The target is a DUF3347 domain-containing protein from Mucilaginibacter, and the sequence used here may cover only one domain of it. The site is a mostly helical surface with a short loop, where aliphatic side chains lie among many charged ones.

Target sequence: MLKNKTILFALLVTLCTLNLRAQNHGSKNNIDTLVNSYMAIKSALIANNGTAAHYKANEMFNILKSQPDKGLSKDQRKVLIDYIDRLLDDGRLINESTDADEQRVHFATLSKNMYHLLKGLKANTYPIYEQYCPMKKTYWLSKKKVIENPYYNDYSKMLNCGNVTETLAPAK

The binder is a nanobody (VHH) of 114 residues, which starts as: QVQLVESGGGLVQAEGSLRLSCLVSGDTFGANGLGWYRQAPGKQREFVARIISETFNLYADSVRGRFTISKDNSKKTLYLQMGSLQPEDTAVYYCRLGRGKDYWGQGTQVTVSS

The predicted pose of the binder on its target:
């Protein structure tokens, strides 16, 4: 009886500390939050879900409008200044549609702009893989080496079309 | 069609102030990408300030704390309030809209005498 209550209490404390870590996971790194919002758009397009992509683009748009330069060095701010308008425009154009094929046109542009931003910032905390499909002649970014192509509207045909063309190594 | 028309430039002594205006015509005033750039003689055009949102704007380090960007949606006008002006601020100031591509005004001259 007492031993079981001690184990249950320890498990509850452990779960609370894990929840606190999850709640704080993105708070120190505005770039990680931005990257996660990009990856959420990508995941919606992989699922051929234009409605989800619409909402996830709005999230990315709002992240870009909420002090995106917080914690950046002077040199990193110069890189952000060069790309923030392009990223805001890409997010708006994806958000203005629920048609995944229209969104994919703008997602290709977003992927190029996000790549250049991240390469210049050197602020990602985990590897980011640039991936390319020769059939579509388009790029995207991924947290995983495994290929899940966001540019096809037929899930069964070409999900695995692509290869890694560059790795953006994590910041030290 | 987008047209950007700057005004408010002139000659001012060091430590003085000027307010630049940019009238934006067409359907694009509410778009992101409104900002100011400047070009001193013999130098490349450089970023000065940009509207990002109602609560956040970006500034070049050389002008932070001295310049304030703002807009008035009802007048379709972008502003740059320039304070504590120095001779190094002498340049042609350009209004810019970045939306798909860059749209530029003709520029307004600011000259700061020592």
């Amino acid at each position: 009886m007492l031993k079981n209550k001690t184990i249950l209490f320890a498990l509850l404390v452990t779960l609370c500390t894990l929840n606190l870590r999850a709640q704080n996971h993105g708070s120190k790194n505005n770039i990680d939050t931005l990257v996660n919002s990009y990856m959420a758009i990508k995941s919606a397009l992989i699922a051929n879900n234009g409605t989800a992509a619409h909402y996830k683009a709005n999230e990315m748009f709002n992240i870009l409008k909420s002090q995106p330069d917080k914690g950046l060095s002077k040199d990193q701010r110069k890189v952000l200044i060069d790309y923030i308008d392009r990223l805001l425009d890409d997010g708006r154009l994806i958000n203005e549609s629920t048609d995944a094929d229209e969104q994919r046109v703008h997602f290709a542009t977003l992927s190029k702009n996000m790549y250049h931003l991240l390469k210049g910032l050197k602020a990602n905390t985990y590897p980011i893989y640039e991936q390319y499909c020769p059939m579509k002649k388009t790029y995207w970014l991924s947290k995983k080496k495994v290929i899940e192509n966001p540019y096809y509207n037929d899930y069964s045909k070409m999900l695995n079309c692509g290869n890694v063309t560059e790795t953006l190594a994590p910041a030290k | 069609q987008v047209q950007l028309v700057e005004s408010g430039g002139g000659l001012v002594q060091a430590e003085g102030s000027l307010r630049l205006s940019c009238l934006v015509s067409g359907d694009t005033f509410g778009a992101n990408g409104l900002g100011w750039y400047r070009q001193a003689p013999g130098k490349q055009r450089e970023f000065v300030a940009r509207i990002i949102s109602e609560t956040f704007n970006l500034y070049a380090d050389s002008v932070r704390g001295r310049f304030t960007i703002s807009k008035d949606n009802s007048k379709k006008t972008l502003y740059l309030q320039m304070g504590s002006l120095q001779p190094e601020d002498t340049a042609v100031y350009y209004c810019r809209l970045g939306r798909g591509k860059d749209y530029w005004g003709q520029g307004t001259q600011v000259t700061v005498s020592s």

All structures and binding effects described here are computed, and none has been measured. Residues are numbered sequentially along each chain, without an antibody numbering scheme. Each trial makes its changes to the running best, which is at first the starting nanobody.

Trial 1 changes phenylalanine 56 to lysine in CDR2 and arginine 99 to lysine in CDR3, and scores far below the starting design. The binder's Phe56 originally rests against the target loop of Gln67, Pro68 and Asp69, while its Arg99 sits near the like charge of target Arg92. The variant cannot be placed reliably. Since position 99 stays positive, loss of the ring is the likelier cause, though the pair does not isolate it.

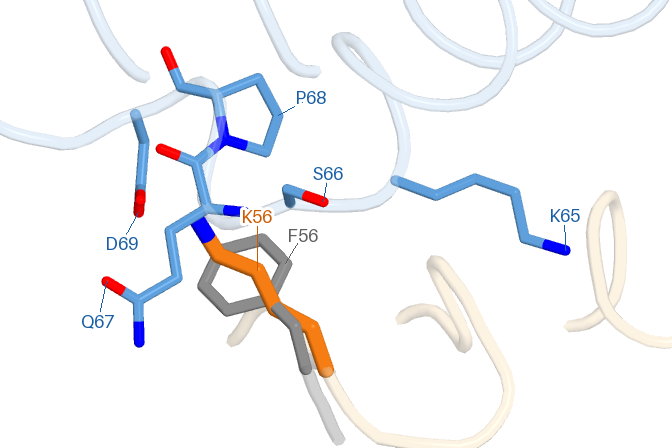
Phenylalanine 56 to lysine, laid onto the earlier pose beside target Lys65 through Asp69, with the old side chain gray, the new one orange and the target's residues blue. Throughout, dashed lines are the polar contacts of just the one model drawn; the description keeps to bonds found in a majority of the models.

In trial 2, phenylalanine 56 to leucine and arginine 99 to phenylalanine are predicted to weaken binding greatly. Leucine keeps a hydrophobic group for the target loop, and phenylalanine removes the positive charge beside target Arg92, yet no dependable binding mode emerges. Either change could be responsible.

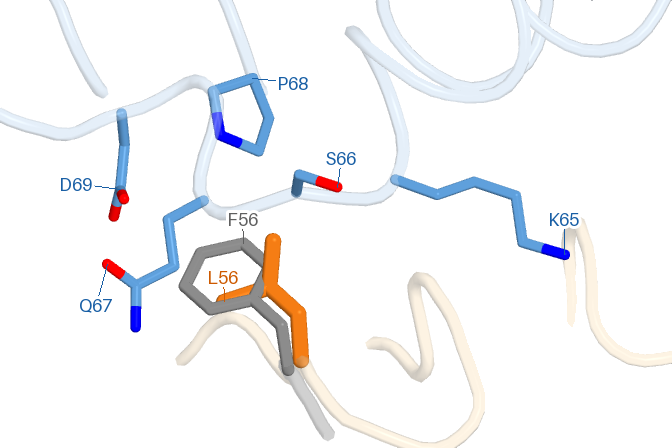
Phenylalanine 56 to leucine, overlaid on the earlier pose with target Lys65 through Asp69.

Trial 3 takes serine 53 to glutamine in CDR2 and glycine 100 to asparagine in CDR3, scoring far below the running best. The binder's Ser53 lies against target Lys65 and hydrogen bonds to its backbone, and its Gly100 grazes target Asp89. Larger residues may not fit, but the variant's placement is too uncertain to tell.

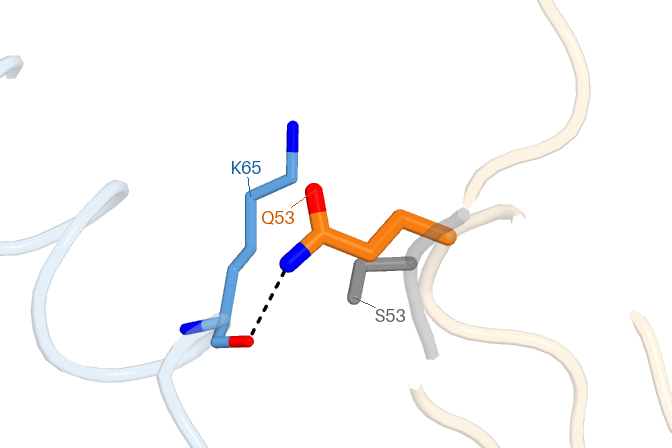
Serine 53 to glutamine beside target Lys65.

Phenylalanine 56 to glutamate, alone in trial 4, is predicted to weaken binding sharply. No reliable complex forms in the model, and here the loss belongs to one position. Glutamate gives up the ring's broad surface against target Pro68 and would bring negative charge toward target Asp69, both plausible costs.

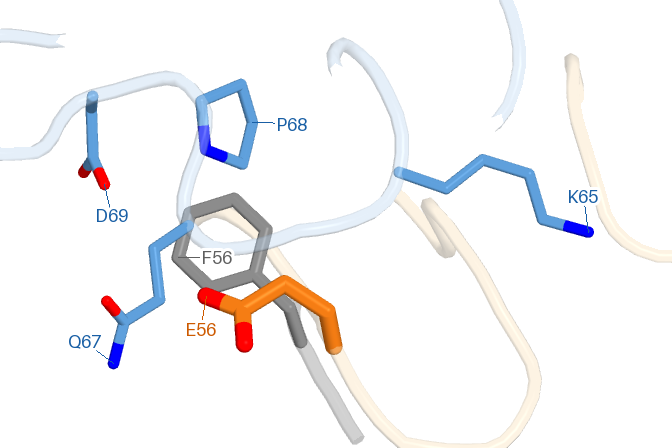
Phenylalanine 56 to glutamate with target Lys65, Gln67, Pro68 and Asp69.

Trial 5 changes glycine 98 to isoleucine in CDR3 and scores above the starting design. Where glycine only brushes target Asp85, isoleucine packs against it, and the binder's Arg99 now leans on target Arg92. The added packing apparently outweighs a lost salt bridge between binder Arg96 and target Asp85. This variant becomes the running best.

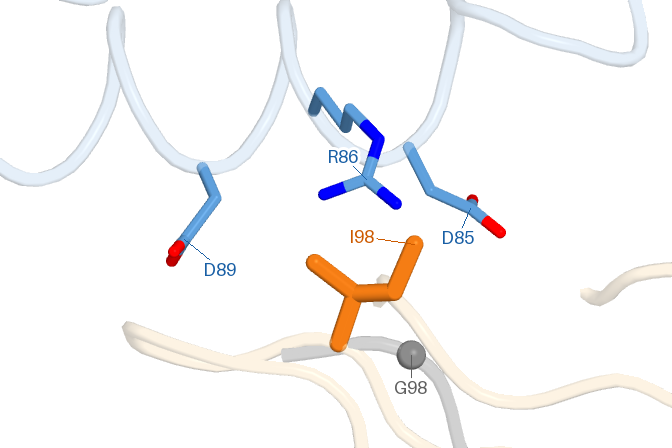
Glycine 98 to isoleucine with target Asp85, Arg86 and Asp89.

Arginine 50 to asparagine and isoleucine 52 to glutamine, both in CDR2, leave predicted binding about the same in trial 6. The binder's Arg50 hydrogen bonds to the backbone of target Ile81, lies across Ile84 and Asp85, and forms a salt bridge with the latter. Asparagine makes just a hydrogen bond to target Asp85, but binder Arg96 regains its bridge there. Glutamine turns the isoleucine's packing against target Lys65 and Ile84 into glancing contacts. Gains and losses may cancel, and neither change is kept.

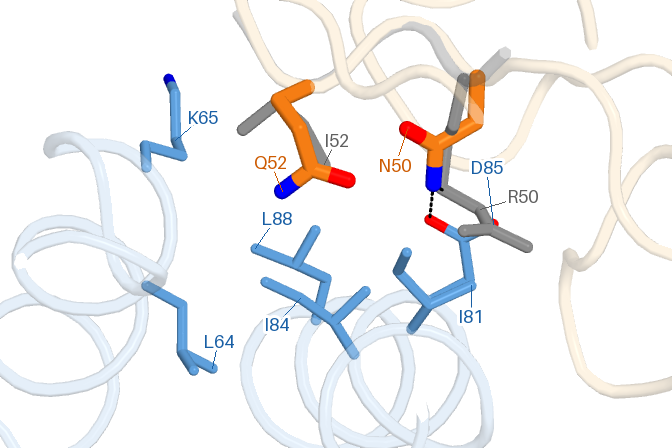
Isoleucine 52 to glutamine and arginine 50 to asparagine among target Lys65, Ile81, Ile84, Asp85 and Leu88.

Trial 7 pairs glycine 33 to alanine in CDR1 with phenylalanine 56 to isoleucine, and scores far below the running best. The glycine lightly touches target Asp85, and the ring covers target Gln67 and Pro68. With no trustworthy placement for the variant, crowding from the new methyl group and a poor fit of branched isoleucine both remain possible.

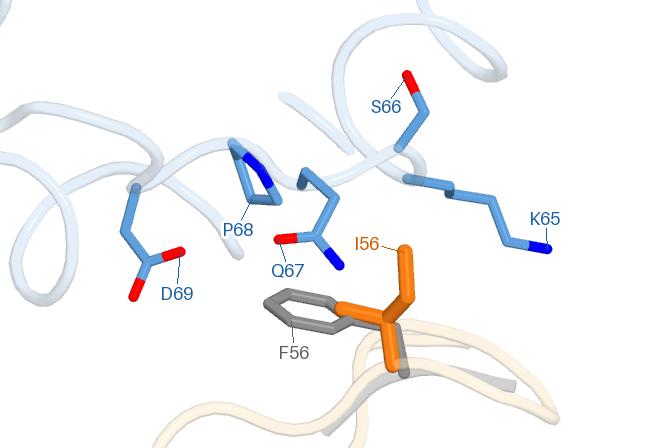
Phenylalanine 56 to isoleucine beside target Lys65 through Asp69.

For trial 8, phenylalanine 56 to leucine comes with tyrosine 59 to serine, also in CDR2, and the pair is predicted to weaken binding. Serine preserves the backbone hydrogen bond to target Arg77. Leucine, however, only skims target Lys65, Gln67 and Pro68, which suggests that it cannot cover the loop as the flat ring does.

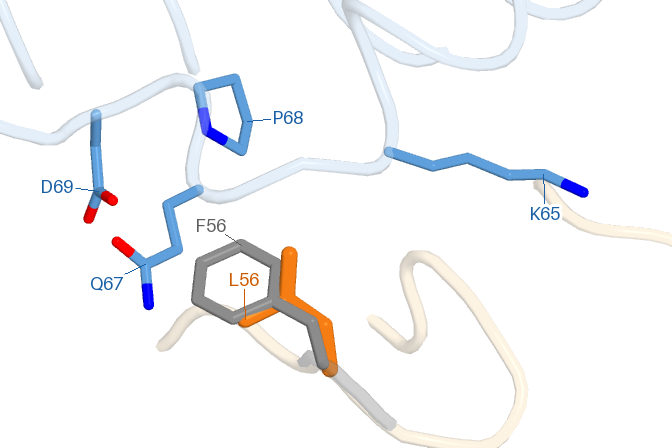
Phenylalanine 56 to leucine with target Lys65, Gln67, Pro68 and Asp69.

Trial 9 changes arginine 96 to asparagine and aspartate 102 to proline in CDR3, and scores below the running best. Both original residues face target Arg86, the arginine as a like charge and the aspartate in a salt bridge. Neither replacement keeps a lasting contact. Any relief from repulsion seems too small to repay the lost bridge, and proline may also distort the loop.

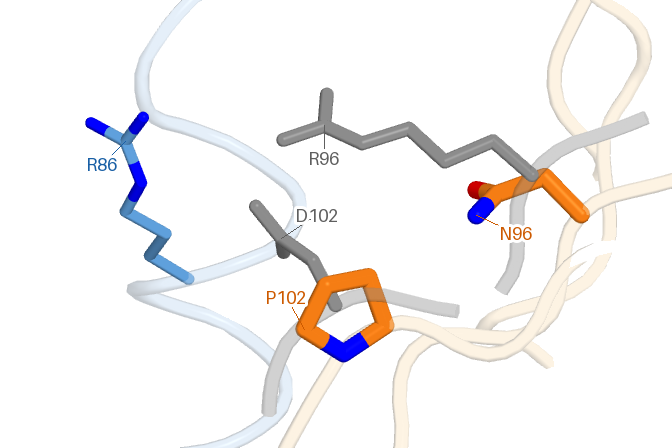
Arginine 96 to asparagine and aspartate 102 to proline near target Arg86.

Glycine 33 to aspartate and glycine 100 to serine, in trial 10, are predicted to weaken binding by a large margin. In the running best, binder Gly33 is close to target Asp85, and the backbone of binder Gly100 hydrogen bonds to target Asp89. The variant finds no settled position. Aspartate could be repelled by these acids, and serine could disturb a backbone shape that glycine allows.

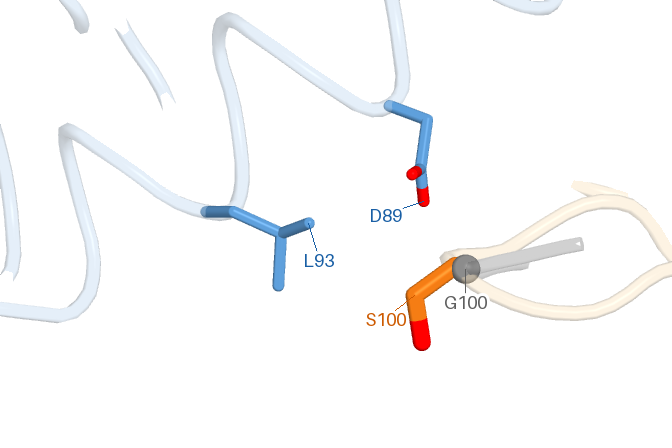
Glycine 100 to serine with target Asp89 and Leu93.

Trial 11 combines glycine 33 to asparagine with arginine 99 to lysine and scores below the running best. Asparagine reaches target Asp85, Leu88 and Asp89 without engaging any firmly. Lysine keeps the positive charge but loses the arginine's packing against target Arg92, which may account for part of the drop.

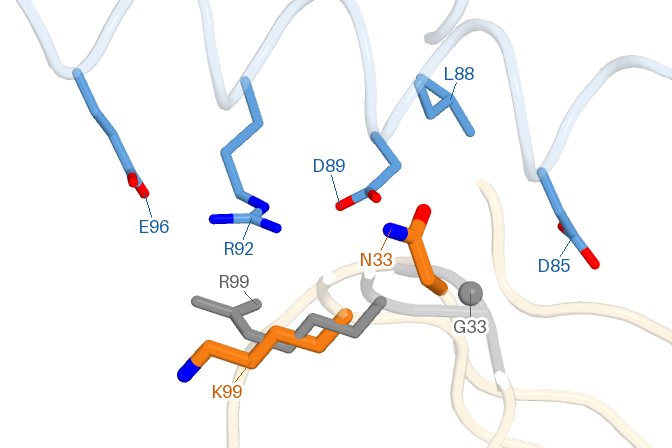
Arginine 99 to lysine and glycine 33 to asparagine with target Asp85, Leu88, Asp89, Arg92 and Glu96.

Arginine 99 to tryptophan, the only change in trial 12, scores level with the running best. The indole lies against target Arg92 as the arginine does, without the like charge. Aromatic rings often pair well with arginine, but the exchange brings no clear advantage here and is not carried forward.

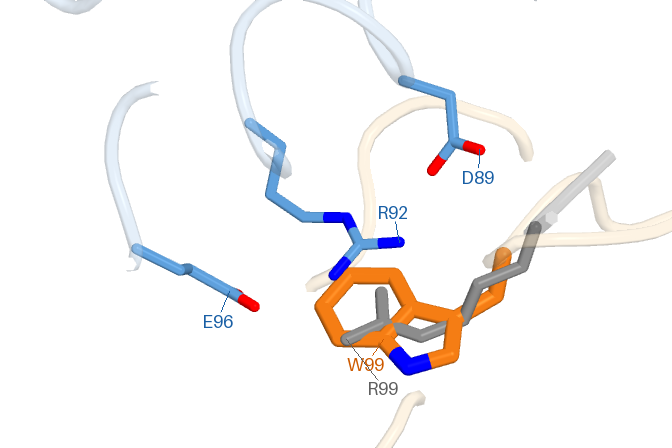
Arginine 99 to tryptophan with target Asp89, Arg92 and Glu96.

Trial 13 changes arginine 99 to aspartate, which is predicted to weaken binding. A salt bridge with target Arg92 replaces the like-charge pairing, but the packing disappears. Taken with the lysine and tryptophan variants, this suggests that broad contact matters more here than complementary charge.

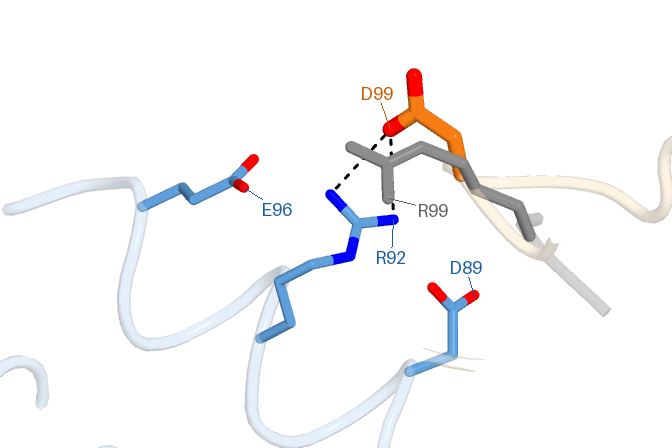
Arginine 99 to aspartate beside target Asp89, Arg92 and Glu96.

In trial 14, tyrosine 59 to phenylalanine and aspartate 102 to threonine leave predicted binding essentially unchanged. The backbone hydrogen bond to target Arg77 and the salt bridge to target Arg86 both go, as does the contact of binder Leu58 with target Asp69. In possible compensation, the binder's Ile52 and Phe56 reach target Leu88 and Ile84 respectively, and its Thr55 gains a backbone hydrogen bond to target Gln67. The running best stays as it is.

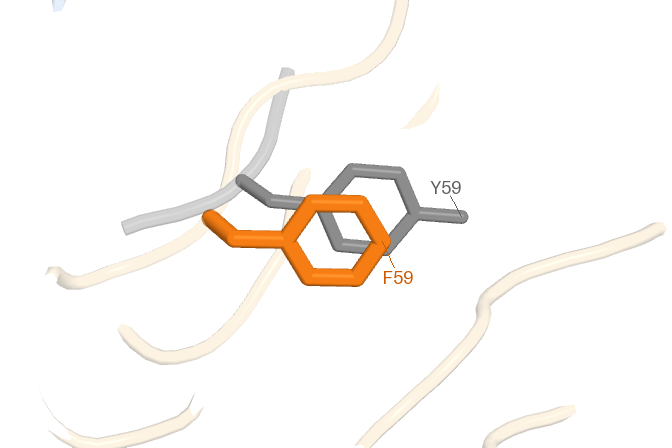
Tyrosine 59 to phenylalanine, with no target residue near enough to be drawn.

Trial 15 changes arginine 50 to threonine and serine 53 to threonine, and scores far above the running best. The binder's Thr50 hydrogen bonds to target Asp85 and packs against it, while its Thr53 keeps the contact with target Lys65. Binder Leu58 now meets target Ile81, and binder Arg96 recovers its salt bridge with target Asp85. That bridge also returns with asparagine at position 50, so a short polar residue there may leave room for it. The credit cannot be divided between the threonines, and both are carried forward.

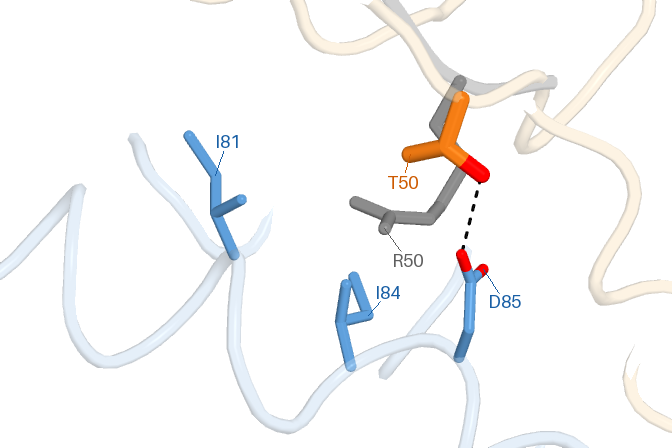
Arginine 50 to threonine with target Ile81, Ile84 and Asp85.

Glutamate 54 to alanine in CDR2 and arginine 99 to tryptophan score below the new running best in trial 16. Binder position 54 has no persistent target contact before or after. The binder's Arg99 by now also forms a salt bridge with target Glu96, which tryptophan gives up while staying against target Arg92. The cost could lie there or in an indirect effect of the alanine.

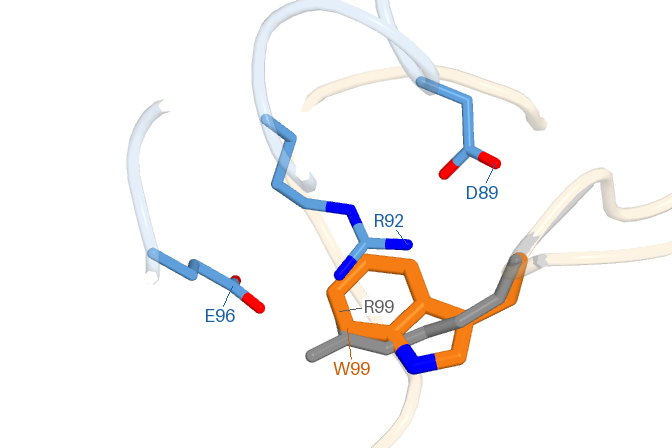
Arginine 99 to tryptophan near target Asp89, Arg92 and Glu96.

Trial 17 joins asparagine 57 to glutamine in CDR2 with arginine 99 to tryptophan, and is predicted to strengthen binding. Tryptophan again keeps target Arg92 and loses Glu96, so that lost bridge alone is unlikely to explain the previous trial. Neither residue at binder position 57 holds a target contact. Nearby, though, binder Thr55 gains a backbone hydrogen bond to target Gln67, and binder Phe56 extends onto target Lys65 and Ile84, while binder Thr50 loses its packing against target Asp85. Glutamine may help by adjusting CDR2, although it is never tested alone. Both changes are kept.

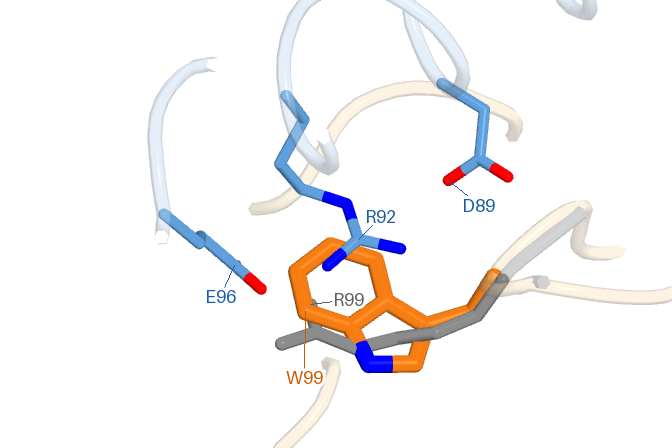
Arginine 99 to tryptophan, shown with target Asp89, Arg92 and Glu96.

Trial 18 changes threonine 53 to alanine and isoleucine 98 to valine, and scores far below the running best. Alanine still meets target Lys65, and valine keeps target Asp85 and Asp89 but no longer packs against Arg86, which now has the like charge of binder Arg96 nearby. The contacts just gained by the binder's Thr55 and Phe56 also vanish. Trimming these side chains seems to loosen the wider interface, though their shares are unknown.

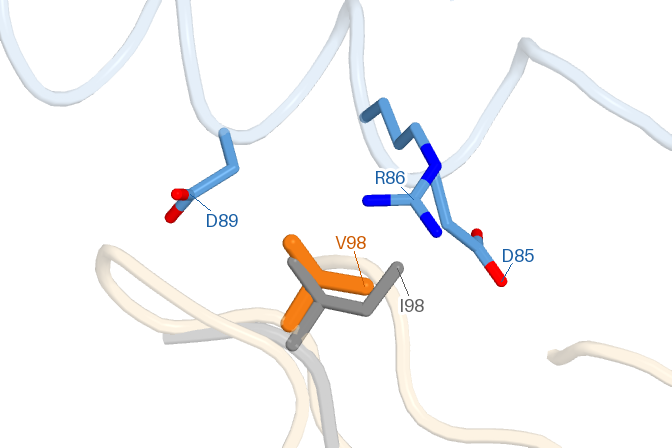
Isoleucine 98 to valine with target Asp85, Arg86 and Asp89.

The overall best is the design from trial 17, which scores far above the start and has a confidently predicted interface. It carries arginine 50 to threonine, serine 53 to threonine, asparagine 57 to glutamine, glycine 98 to isoleucine and arginine 99 to tryptophan.

Final sequence: QVQLVESGGGLVQAEGSLRLSCLVSGDTFGANGLGWYRQAPGKQREFVATIITETFQLYADSVRGRFTISKDNSKKTLYLQMGSLQPEDTAVYYCRLIWGKDYWGQGTQVTVSS

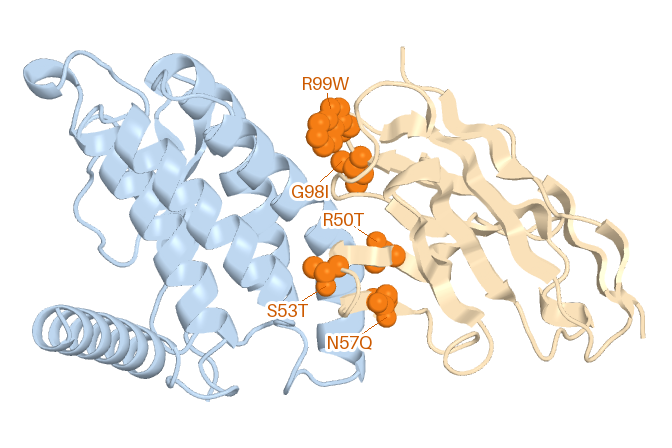
The whole final complex, with the target pale blue, the binder pale orange and the side chains that differ from the start as orange spheres.

Against this target, the predictions favor hydrophobic packing from CDR2. The binder's Phe56 spans the target's Gln67 to Asp69 loop and reaches Lys65 and Ile84, and every variant that replaces it scores lower, although no other aromatic is tried. Around it, the binder's Ile52, Leu58 and framework Phe47 together cover target Ile81, Ile84 and Leu88, and its Asn32 rests on target Phe61 and Leu88. Target Arg77 is held by binder Asp61 and the backbone of binder Tyr59.

At target Asp85, the favored arrangement is a short hydrogen-bonding residue at binder position 50, with binder Arg96 supplying the salt bridge. Threonine at 50 does best, in company with threonine at 53 against target Lys65. In CDR3, the predictions favor isoleucine at 98 across target Asp85, Arg86 and Asp89, and a large side chain with a flat face, tryptophan or arginine, at 99 against target Arg92. Binder Asp102 pairs with target Arg86, though one variant loses that bridge at no net cost.

The predictions argue against acidic residues at binder positions 56 and 99, and against shortening 53 and 98 together. They also favor leaving binder Gly33 and Gly100 alone, with the caution that this evidence comes entirely from paired changes.